Client: What surface does this antibody Fv cover? Its target is a bromodomain-containing protein from Digenea.

Target: MEPVWIQEAKQLAEKIRPILNALRSHILAGPFQKPVTVDEAPDYYDIIVFPIDLSTMWERLKSNYYVTKSLFIADMMRMFHNCRTYNQQDSYLYRSANTLERYFINKMKEADLWP

Starting Fv: VH: EVQLQESGPSLVKPSQTLSLTCSVTGDSITDDMWSWIRKFPGNKLEYMGYIAGDDDEAYHPSLKSRISITRDTSKNQYYLQLNSVTTEDTATYYCARSLGDYWGQGTSVTVSS VL: DIVLTQSPATLSVTPGDSVSLSCRASQSIRRLLHWYQQKSHESPRLLIKYAKTSASGIPSRFSGSGSGTDFTLSINSVETEDFGMYFCQQVFKSLSTFGGGTKLEIK

Predicted structure:
Amino acid sequence: MEPVWIQEAKQLAEKIRPILNALRSHILAGPFQKPVTVDEAPDYYDIIVFPIDLSTMWERLKSNYYVTKSLFIADMMRMFHNCRTYNQQDSYLYRSANTLERYFINKMKEADLWP
Amino acid sequence: EVQLQESGPSLVKPSQTLSLTCSVTGDSITDDMWSWIRKFPGNKLEYMGYIAGDDDEAYHPSLKSRISITRDTSKNQYYLQLNSVTTEDTATYYCARSLGDYWGQGTSVTVSS
Amino acid sequence: DIVLTQSPATLSVTPGDSVSLSCRASQSIRRLLHWYQQKSHESPRLLIKYAKTSASGIPSRFSGSGSGTDFTLSINSVETEDFGMYFCQQVFKSLSTFGGGTKLEIK
Repeated sequence: MEPVWIQEAKQLAEKIRPILNALRSHILAGPFQKPVTVDEAPDYYDIIVFPIDLSTMWERLKSNYYVTKSLFIADMMRMFHNCRTYNQQDSYLYRSANTLERYFINKMKEADLWP
Repeated sequence: EVQLQESGPSLVKPSQTLSLTCSVTGDSITDDMWSWIRKFPGNKLEYMGYIAGDDDEAYHPSLKSRISITRDTSKNQYYLQLNSVTTEDTATYYCARSLGDYWGQGTSVTVSS
Repeated sequence: DIVLTQSPATLSVTPGDSVSLSCRASQSIRRLLHWYQQKSHESPRLLIKYAKTSASGIPSRFSGSGSGTDFTLSINSVETEDFGMYFCQQVFKSLSTFGGGTKLEIK
């Protein structure tokens, strides 16, 4: 029999799963699907100290890492902030991060997980 | 299913304003980027510009002085206005979600006296 | 402005041939490139997103490769339904641009 707090983490994961899948399915999310490779951006890890991506969040979800909604929000918001730190304001990726952030927040509000 | 549909005039006289509407069904326009793209005779595509959330729009530099893209989220529509048209604006005009995962059917616009 | 140069302008082939279409960018766009097909009297159809990811419902004979400035769309064993125009699009800048297109036609 699992402890109550593990059962609660699994219940939260069932609420988060459709949200994370919605983000993974969005056409603007392509650059965020997997860790940035050195071939794509040789200086990325010189600038971004705490990387995160949708595939890593998916693995964290499967391992019950997200024991609170705040941990999930922190990872997702950091992903968008990293993107805006690395990319220039006139880039497609910077603008995509802004649009995806609004999308994410609206999905979280629909699930009663925001703030 | 997401669907986009262009509507507006098929003939516009030089110096007039071209106004087109894109009606979107199957999704809300609030949380995405919405584009206007045109195809000239000779199969050349030009990305005209986009509108996304508040204060997030951009336009092709050659069109900046005469283009406007706006939206009405209550009608789930977005619009193209192109002022002072010439015969060189004759094209098929498309609306598209993001940078092109869904396209409307296109509307042919001729600029002629 | 980021200029995309597609070559060849026209490619004449027999059904069953395998072909490669080239798109070259005037500066690095990483992998931020889409490929489209447009048949006569139809809207463009997204084939490949982000250089190498197939869009939903696209036959496996279409594949994309490349990064930086040099990109390739490959069609393995061309079918009669594949004839038409092919365009690349950079999605690196928020003001996107298209290549001039490659016409794929029957020999």

Consultant: A patch of helices and loops, mixing hydrophobic and charged side chains. All structures and outcomes here are computed predictions, not measurements. HC and LC mark the binder's heavy and light chains, each numbered sequentially; unmarked residues are the target's.

Client: What about HC tyrosine 50 to isoleucine with LC tyrosine 50 to leucine?

Consultant: The first hydrogen-bonds to Arg95; the second rests against Gly30 and Pro31. This mutant ranks lower than the start, our reference. LC Leu50 keeps its contacts, but HC Ile50 loses the bond, a plausible cause.

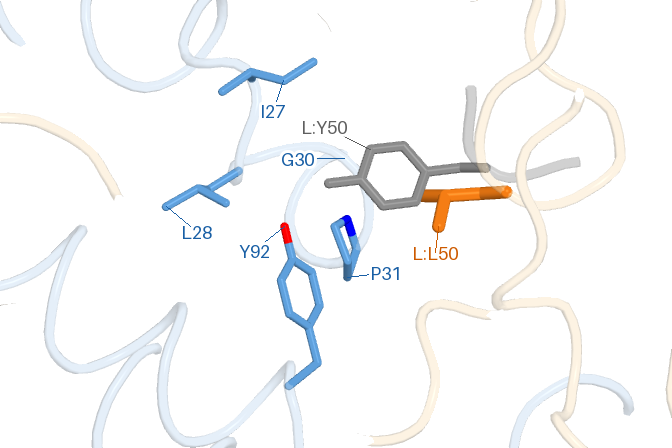
LC tyrosine 50 to leucine near Gly30 and Pro31, with the old side chain gray, the new orange and target residues blue. The close-ups each come from a single predicted structure, whose polar contacts are dashed; the text counts only contacts that most of the models share.

Client: HC aspartate 32 to tryptophan, LC arginine 30 to methionine and LC leucine 32 to phenylalanine?

Consultant: The aspartate grazes His26, the arginine bonds to Asn87, and the leucine meets Leu93. The mutant comes out behind in the prediction. The replacements reach Ile27, Glu40 and Pro31 respectively, perhaps too little compensation for losing the Asn87 bond.

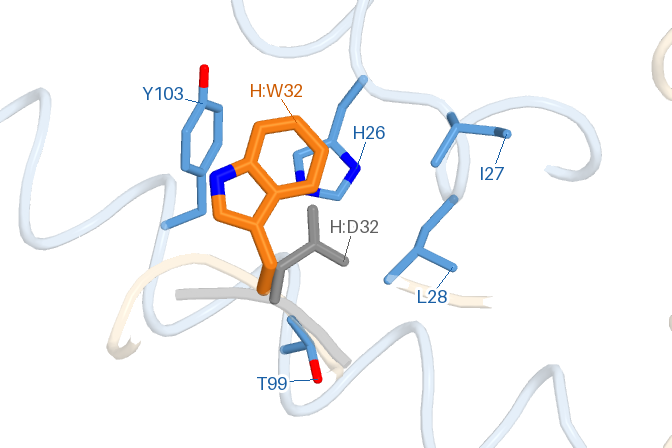
HC aspartate 32 to tryptophan beside His26 and Ile27.

Client: On LC, arginine 30 to valine, arginine 31 to phenylalanine and serine 94 to arginine?

Consultant: The originals bond to Asn87, Glu40 and Asp90 respectively. This is inferior by the score. The Glu40 salt bridge goes, and LC Arg94 approaches Arg95, probably repelling it.

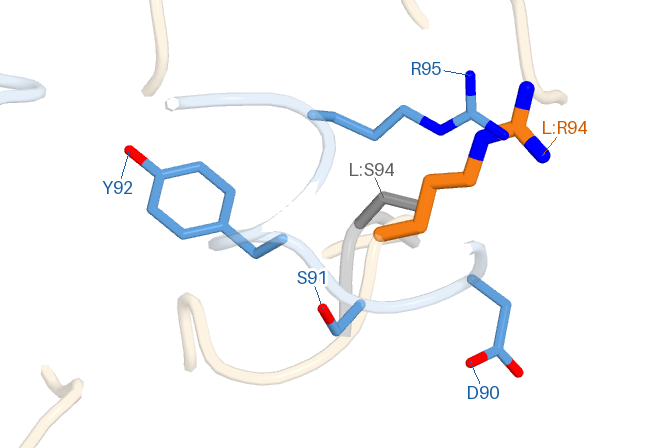
LC serine 94 to arginine beside Asp90 and Arg95.

Client: HC leucine 99 to glutamate with LC serine 94 to proline?

Consultant: The leucine brushes Tyr92; the serine's backbone bonds to Asp90's. This ranks far lower, and the model cannot place it reliably. Proline's missing amide hydrogen or a charge beside Tyr92 could be responsible.

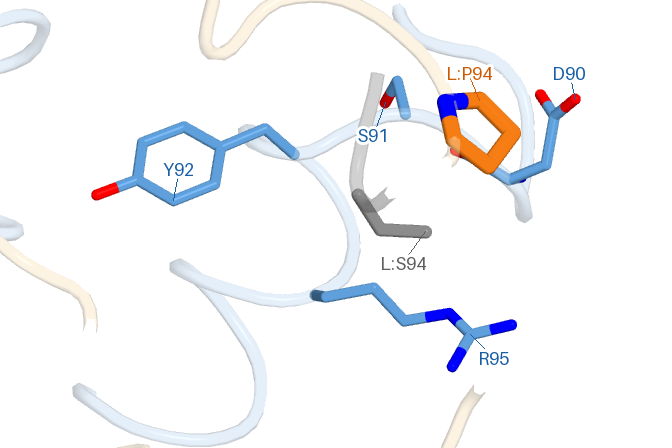
LC serine 94 to proline, overlaid on the reference pose near Asp90.

Client: HC methionine 33 to glutamine, LC serine 54 to leucine and LC leucine 95 to isoleucine?

Consultant: Only the methionine makes steady contact, with Leu28 and Tyr92. The mutant comes out ahead in the prediction and becomes the reference. HC Gln33 still meets Leu28 and hydrogen-bonds to Arg95 and Thr99. Its amide plausibly suits this partly polar site, though the swaps are not separated.

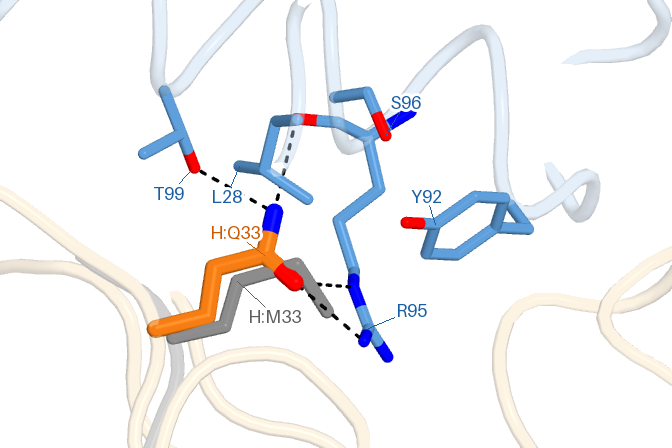
HC methionine 33 to glutamine among Leu28, Arg95 and Thr99.

Client: HC aspartate 32 to histidine with LC serine 94 to glutamate?

Consultant: The aspartate skims the His26 loop; the serine's backbone bonds to Asp90 and Arg95. The ranking is about level, so the reference stays. HC His32 bonds to His26, while LC Glu94 keeps Asp90 but loses Arg95, possibly an even trade.

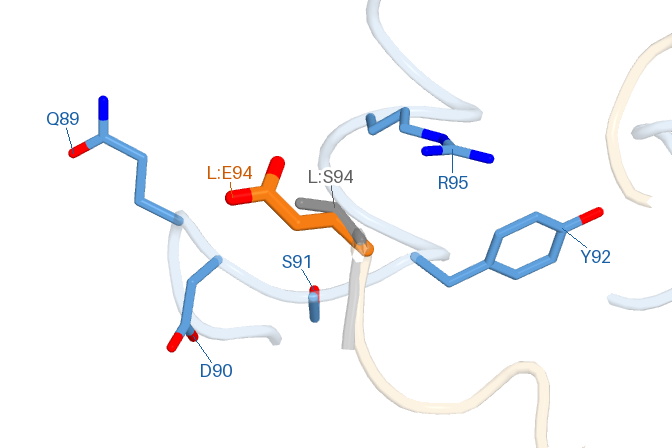
LC serine 94 to glutamate near Asp90 and Arg95.

Client: On LC, valine 91 to leucine and serine 94 to alanine?

Consultant: The valine touches Tyr92; the serine holds Asp90 and Arg95. Binding is less likely, by the model. LC Leu91 still meets Tyr92, but LC Ala94 lacks the Arg95 bond, which may matter.

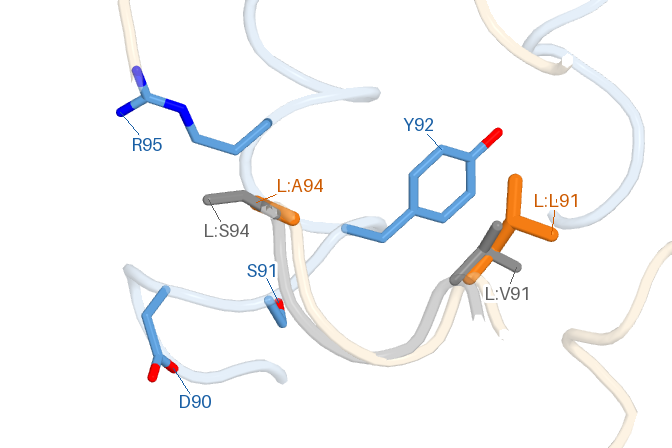
LC valine 91 to leucine and serine 94 to alanine near Tyr92 and Arg95.

Client: On HC, glycine 53 to tyrosine and aspartate 56 to glycine?

Consultant: The glycine grazes Arg102, with which the aspartate forms a salt bridge. This falls far behind in the prediction. HC Tyr53 lies against Asn98, Thr99 and Arg102, but the bridge vanishes and HC Asp31 loses His26 and Tyr103. Lost charge and added bulk may both hurt.

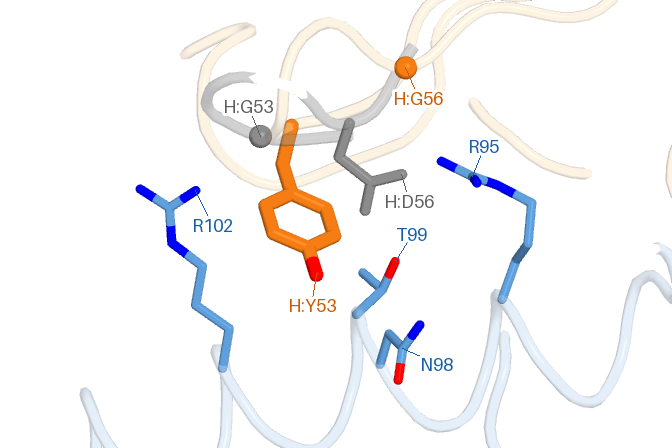
HC glycine 53 to tyrosine and aspartate 56 to glycine near Arg102.

Client: On HC, aspartate 32 to asparagine and leucine 99 to proline?

Consultant: They lightly touch the His26 loop and Tyr92 respectively. The mutant ranks higher and is our new reference. HC Asn32 stays peripheral, HC Pro99 settles against Tyr92, and HC Tyr50 and HC Asp56 regain their Arg95 bonds. Proline may steady its loop against the aromatic ring.

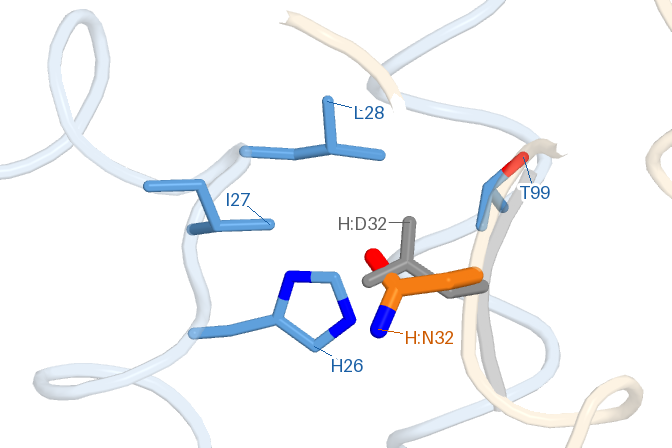
HC aspartate 32 to asparagine near His26, Ile27 and Leu28.

Client: HC aspartate 31 to glutamate, HC aspartate 101 to glutamine and LC arginine 30 to glutamate?

Consultant: The first contacts His26 and Tyr103, the second Ile27, the third Asn87. The result is far inferior by the score. Both HC replacements keep their contacts, but LC Glu30 loses Asn87 and sits near Glu40, suggesting repulsion.

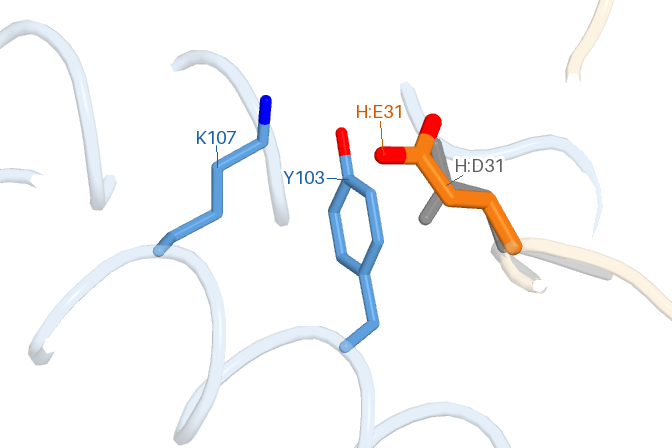
HC aspartate 31 to glutamate beside Tyr103 and Lys107.

Client: HC alanine 52 to glutamine, HC proline 99 to tyrosine and LC serine 94 to lysine?

Consultant: These contact Arg102, Tyr92 and Asp90 respectively. This mutant is much less likely to bind, by the model. Despite new bonds to Thr99 and Ile27, Arg95 changes partners, losing its bonds with HC Tyr50 and HC Asp56. The larger side chains may disturb that network.

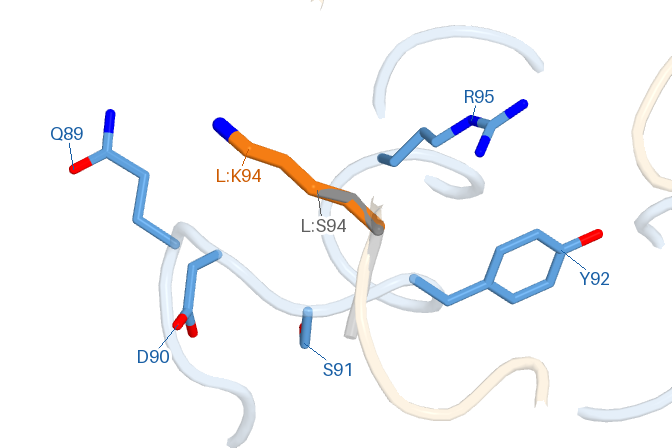
LC serine 94 to lysine near Asp90 and Arg95.

Client: HC asparagine 32 to tyrosine with LC tyrosine 50 to phenylalanine?

Consultant: The asparagine skims the His26 loop; the tyrosine meets Pro31 and Tyr92. It is roughly a tie, and neither swap is kept. HC Tyr32 leans on His26 and Ile27, while LC Phe50 preserves the ring contacts, so the hydroxyl seems dispensable.

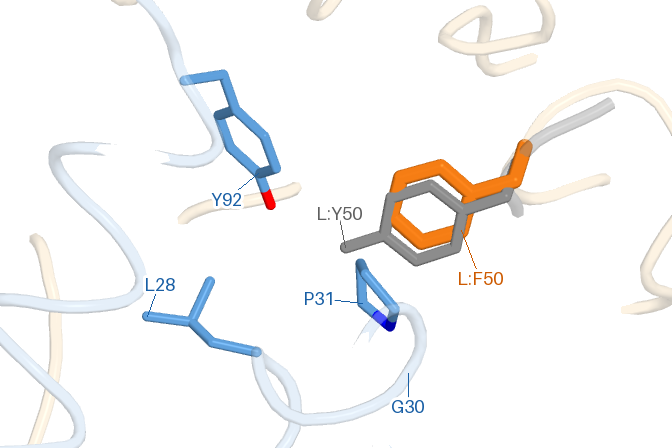
LC tyrosine 50 to phenylalanine beside Pro31 and Tyr92.

Client: On LC, lysine 49 to leucine and serine 94 to asparagine?

Consultant: The framework lysine brushes Ile27; the serine bonds to Asp90. The ranking hardly moves, and the reference stands. LC Leu49 remains marginal and LC Asn94 retains the backbone bond, probably explaining the tolerance.

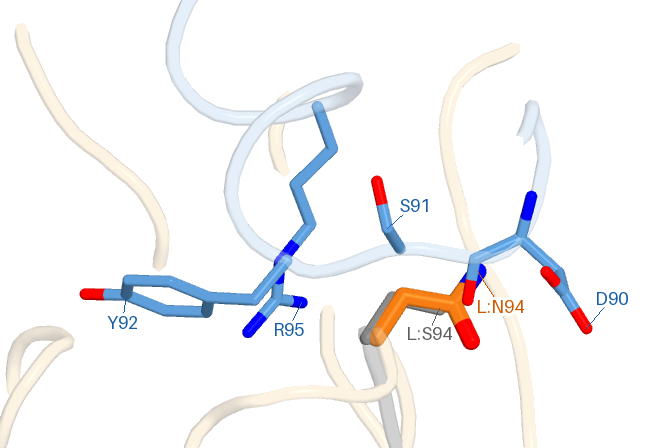
LC serine 94 to asparagine near Asp90 and Arg95.

Client: HC serine 98 to phenylalanine with LC tyrosine 50 to histidine?

Consultant: The serine grazes Ile27 and Leu28; the tyrosine lies against Pro31 and Tyr92. The prediction puts this behind. HC Phe98 presses on Leu28 and Tyr92, and LC His50 adds a Tyr92 hydrogen bond, so the contacts do not explain the drop.

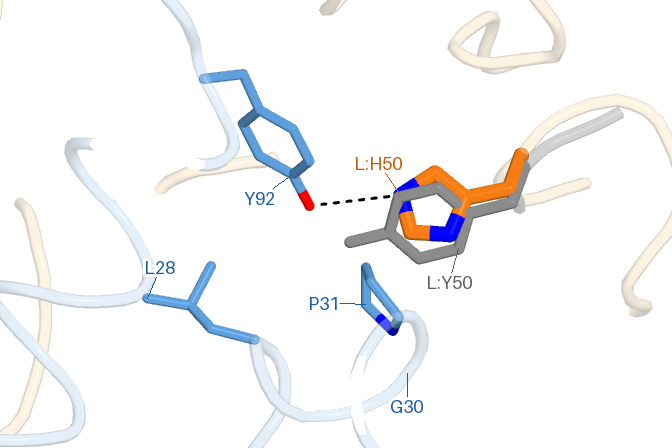
LC tyrosine 50 to histidine beside Pro31 and Tyr92.

Client: HC tyrosine 50 to arginine with LC phenylalanine 92 to leucine?

Consultant: The tyrosine bonds to Arg95, and the phenylalanine's backbone to Tyr92's. This ranks lower. The backbone bond survives, but HC Arg50 sits beside Arg95, likely repelling it, and HC Asp56 loses its Arg102 bridge.

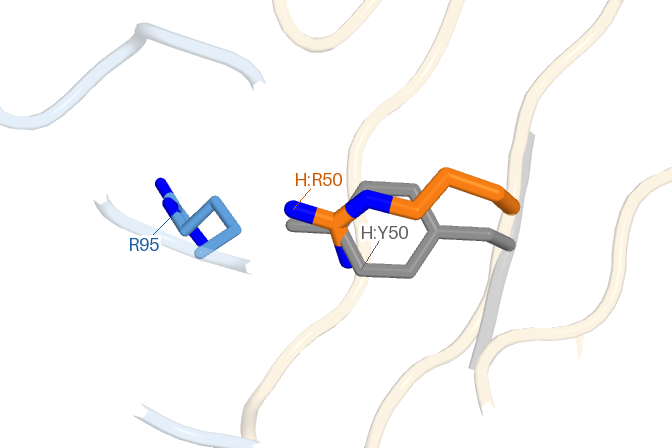
HC tyrosine 50 to arginine beside Arg95.

Client: HC serine 98 to asparagine with LC valine 91 to leucine?

Consultant: The serine brushes Ile27 and Leu28; the valine touches Tyr92. Superior by the score, this mutant becomes the reference. LC Leu91 keeps Tyr92, which HC Asn98 now just reaches. A snugger fit is possible, though contacts change little. The same leucine ranks lower alongside LC Ala94, so context appears to matter.

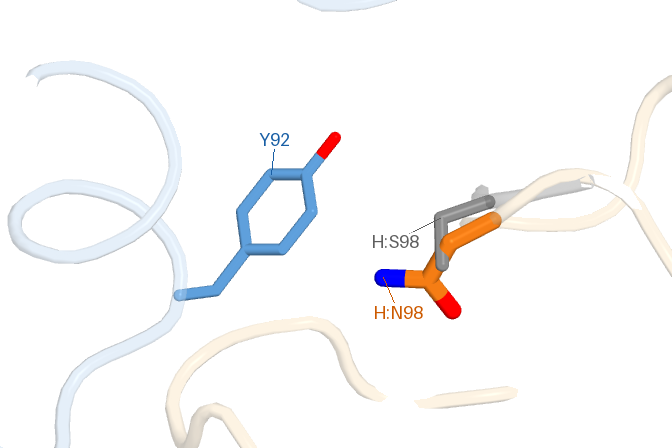
HC serine 98 to asparagine near Tyr92.

Client: HC arginine 97 to leucine, LC leucine 91 to glycine and LC phenylalanine 92 to leucine?

Consultant: The arginine grazes Ile27; both LC residues contact Tyr92. The model makes binding less likely. HC Leu97 rests on Ile27, but LC Gly91 scarcely reaches Tyr92 and LC Tyr50 loses its packing there, probably leaving that ring undersupported.

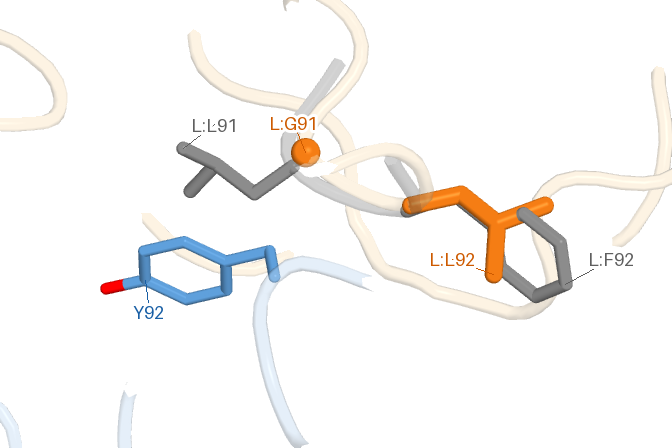
LC leucine 91 to glycine and phenylalanine 92 to leucine near Tyr92.

Client: Which design leads overall?

Consultant: The one carrying HC Asn32, Gln33, Asn98 and Pro99, with LC Leu54, Leu91 and Ile95. It ranks far higher than the start, with a confidently predicted interface.

Its sequence: VH: EVQLQESGPSLVKPSQTLSLTCSVTGDSITDNQWSWIRKFPGNKLEYMGYIAGDDDEAYHPSLKSRISITRDTSKNQYYLQLNSVTTEDTATYYCARNPGDYWGQGTSVTVSS VL: DIVLTQSPATLSVTPGDSVSLSCRASQSIRRLLHWYQQKSHESPRLLIKYAKTLASGIPSRFSGSGSGTDFTLSINSVETEDFGMYFCQQLFKSISTFGGGTKLEIK

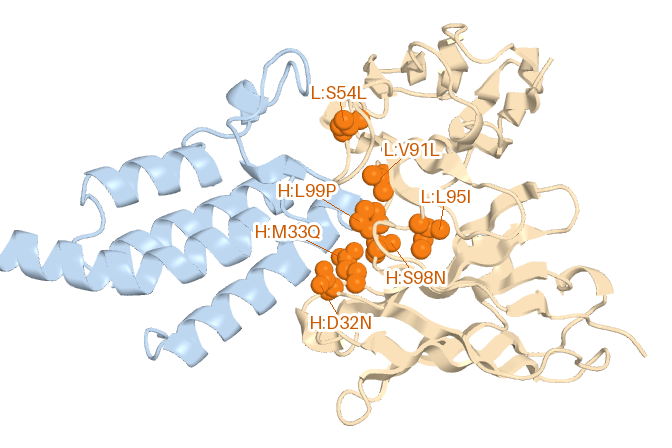
The whole complex, with the target pale blue, the binder pale orange and side chains differing from the start as orange spheres.

Client: So what does this target want from a binder?

Consultant: The predictions favor surrounding Tyr92 with nonpolar surfaces: HC Pro99, LC Leu91 and tyrosine or phenylalanine at LC 50. Around Arg95, Thr99 and Arg102, they favor hydrogen bonds and negative charge, from HC Gln33, HC Tyr50 and HC Asp56. LC 92 and LC 94 hold the Asp90 loop and Tyr92 through backbone bonds, while LC Lys93 pairs with Asp90.

The swaps come in groups, so individual effects remain inferences. Still, the predictions argue against positive charge beside Arg95, negative charge near Glu40, proline at LC 94, and stripping the side chains from HC 56 or LC 91.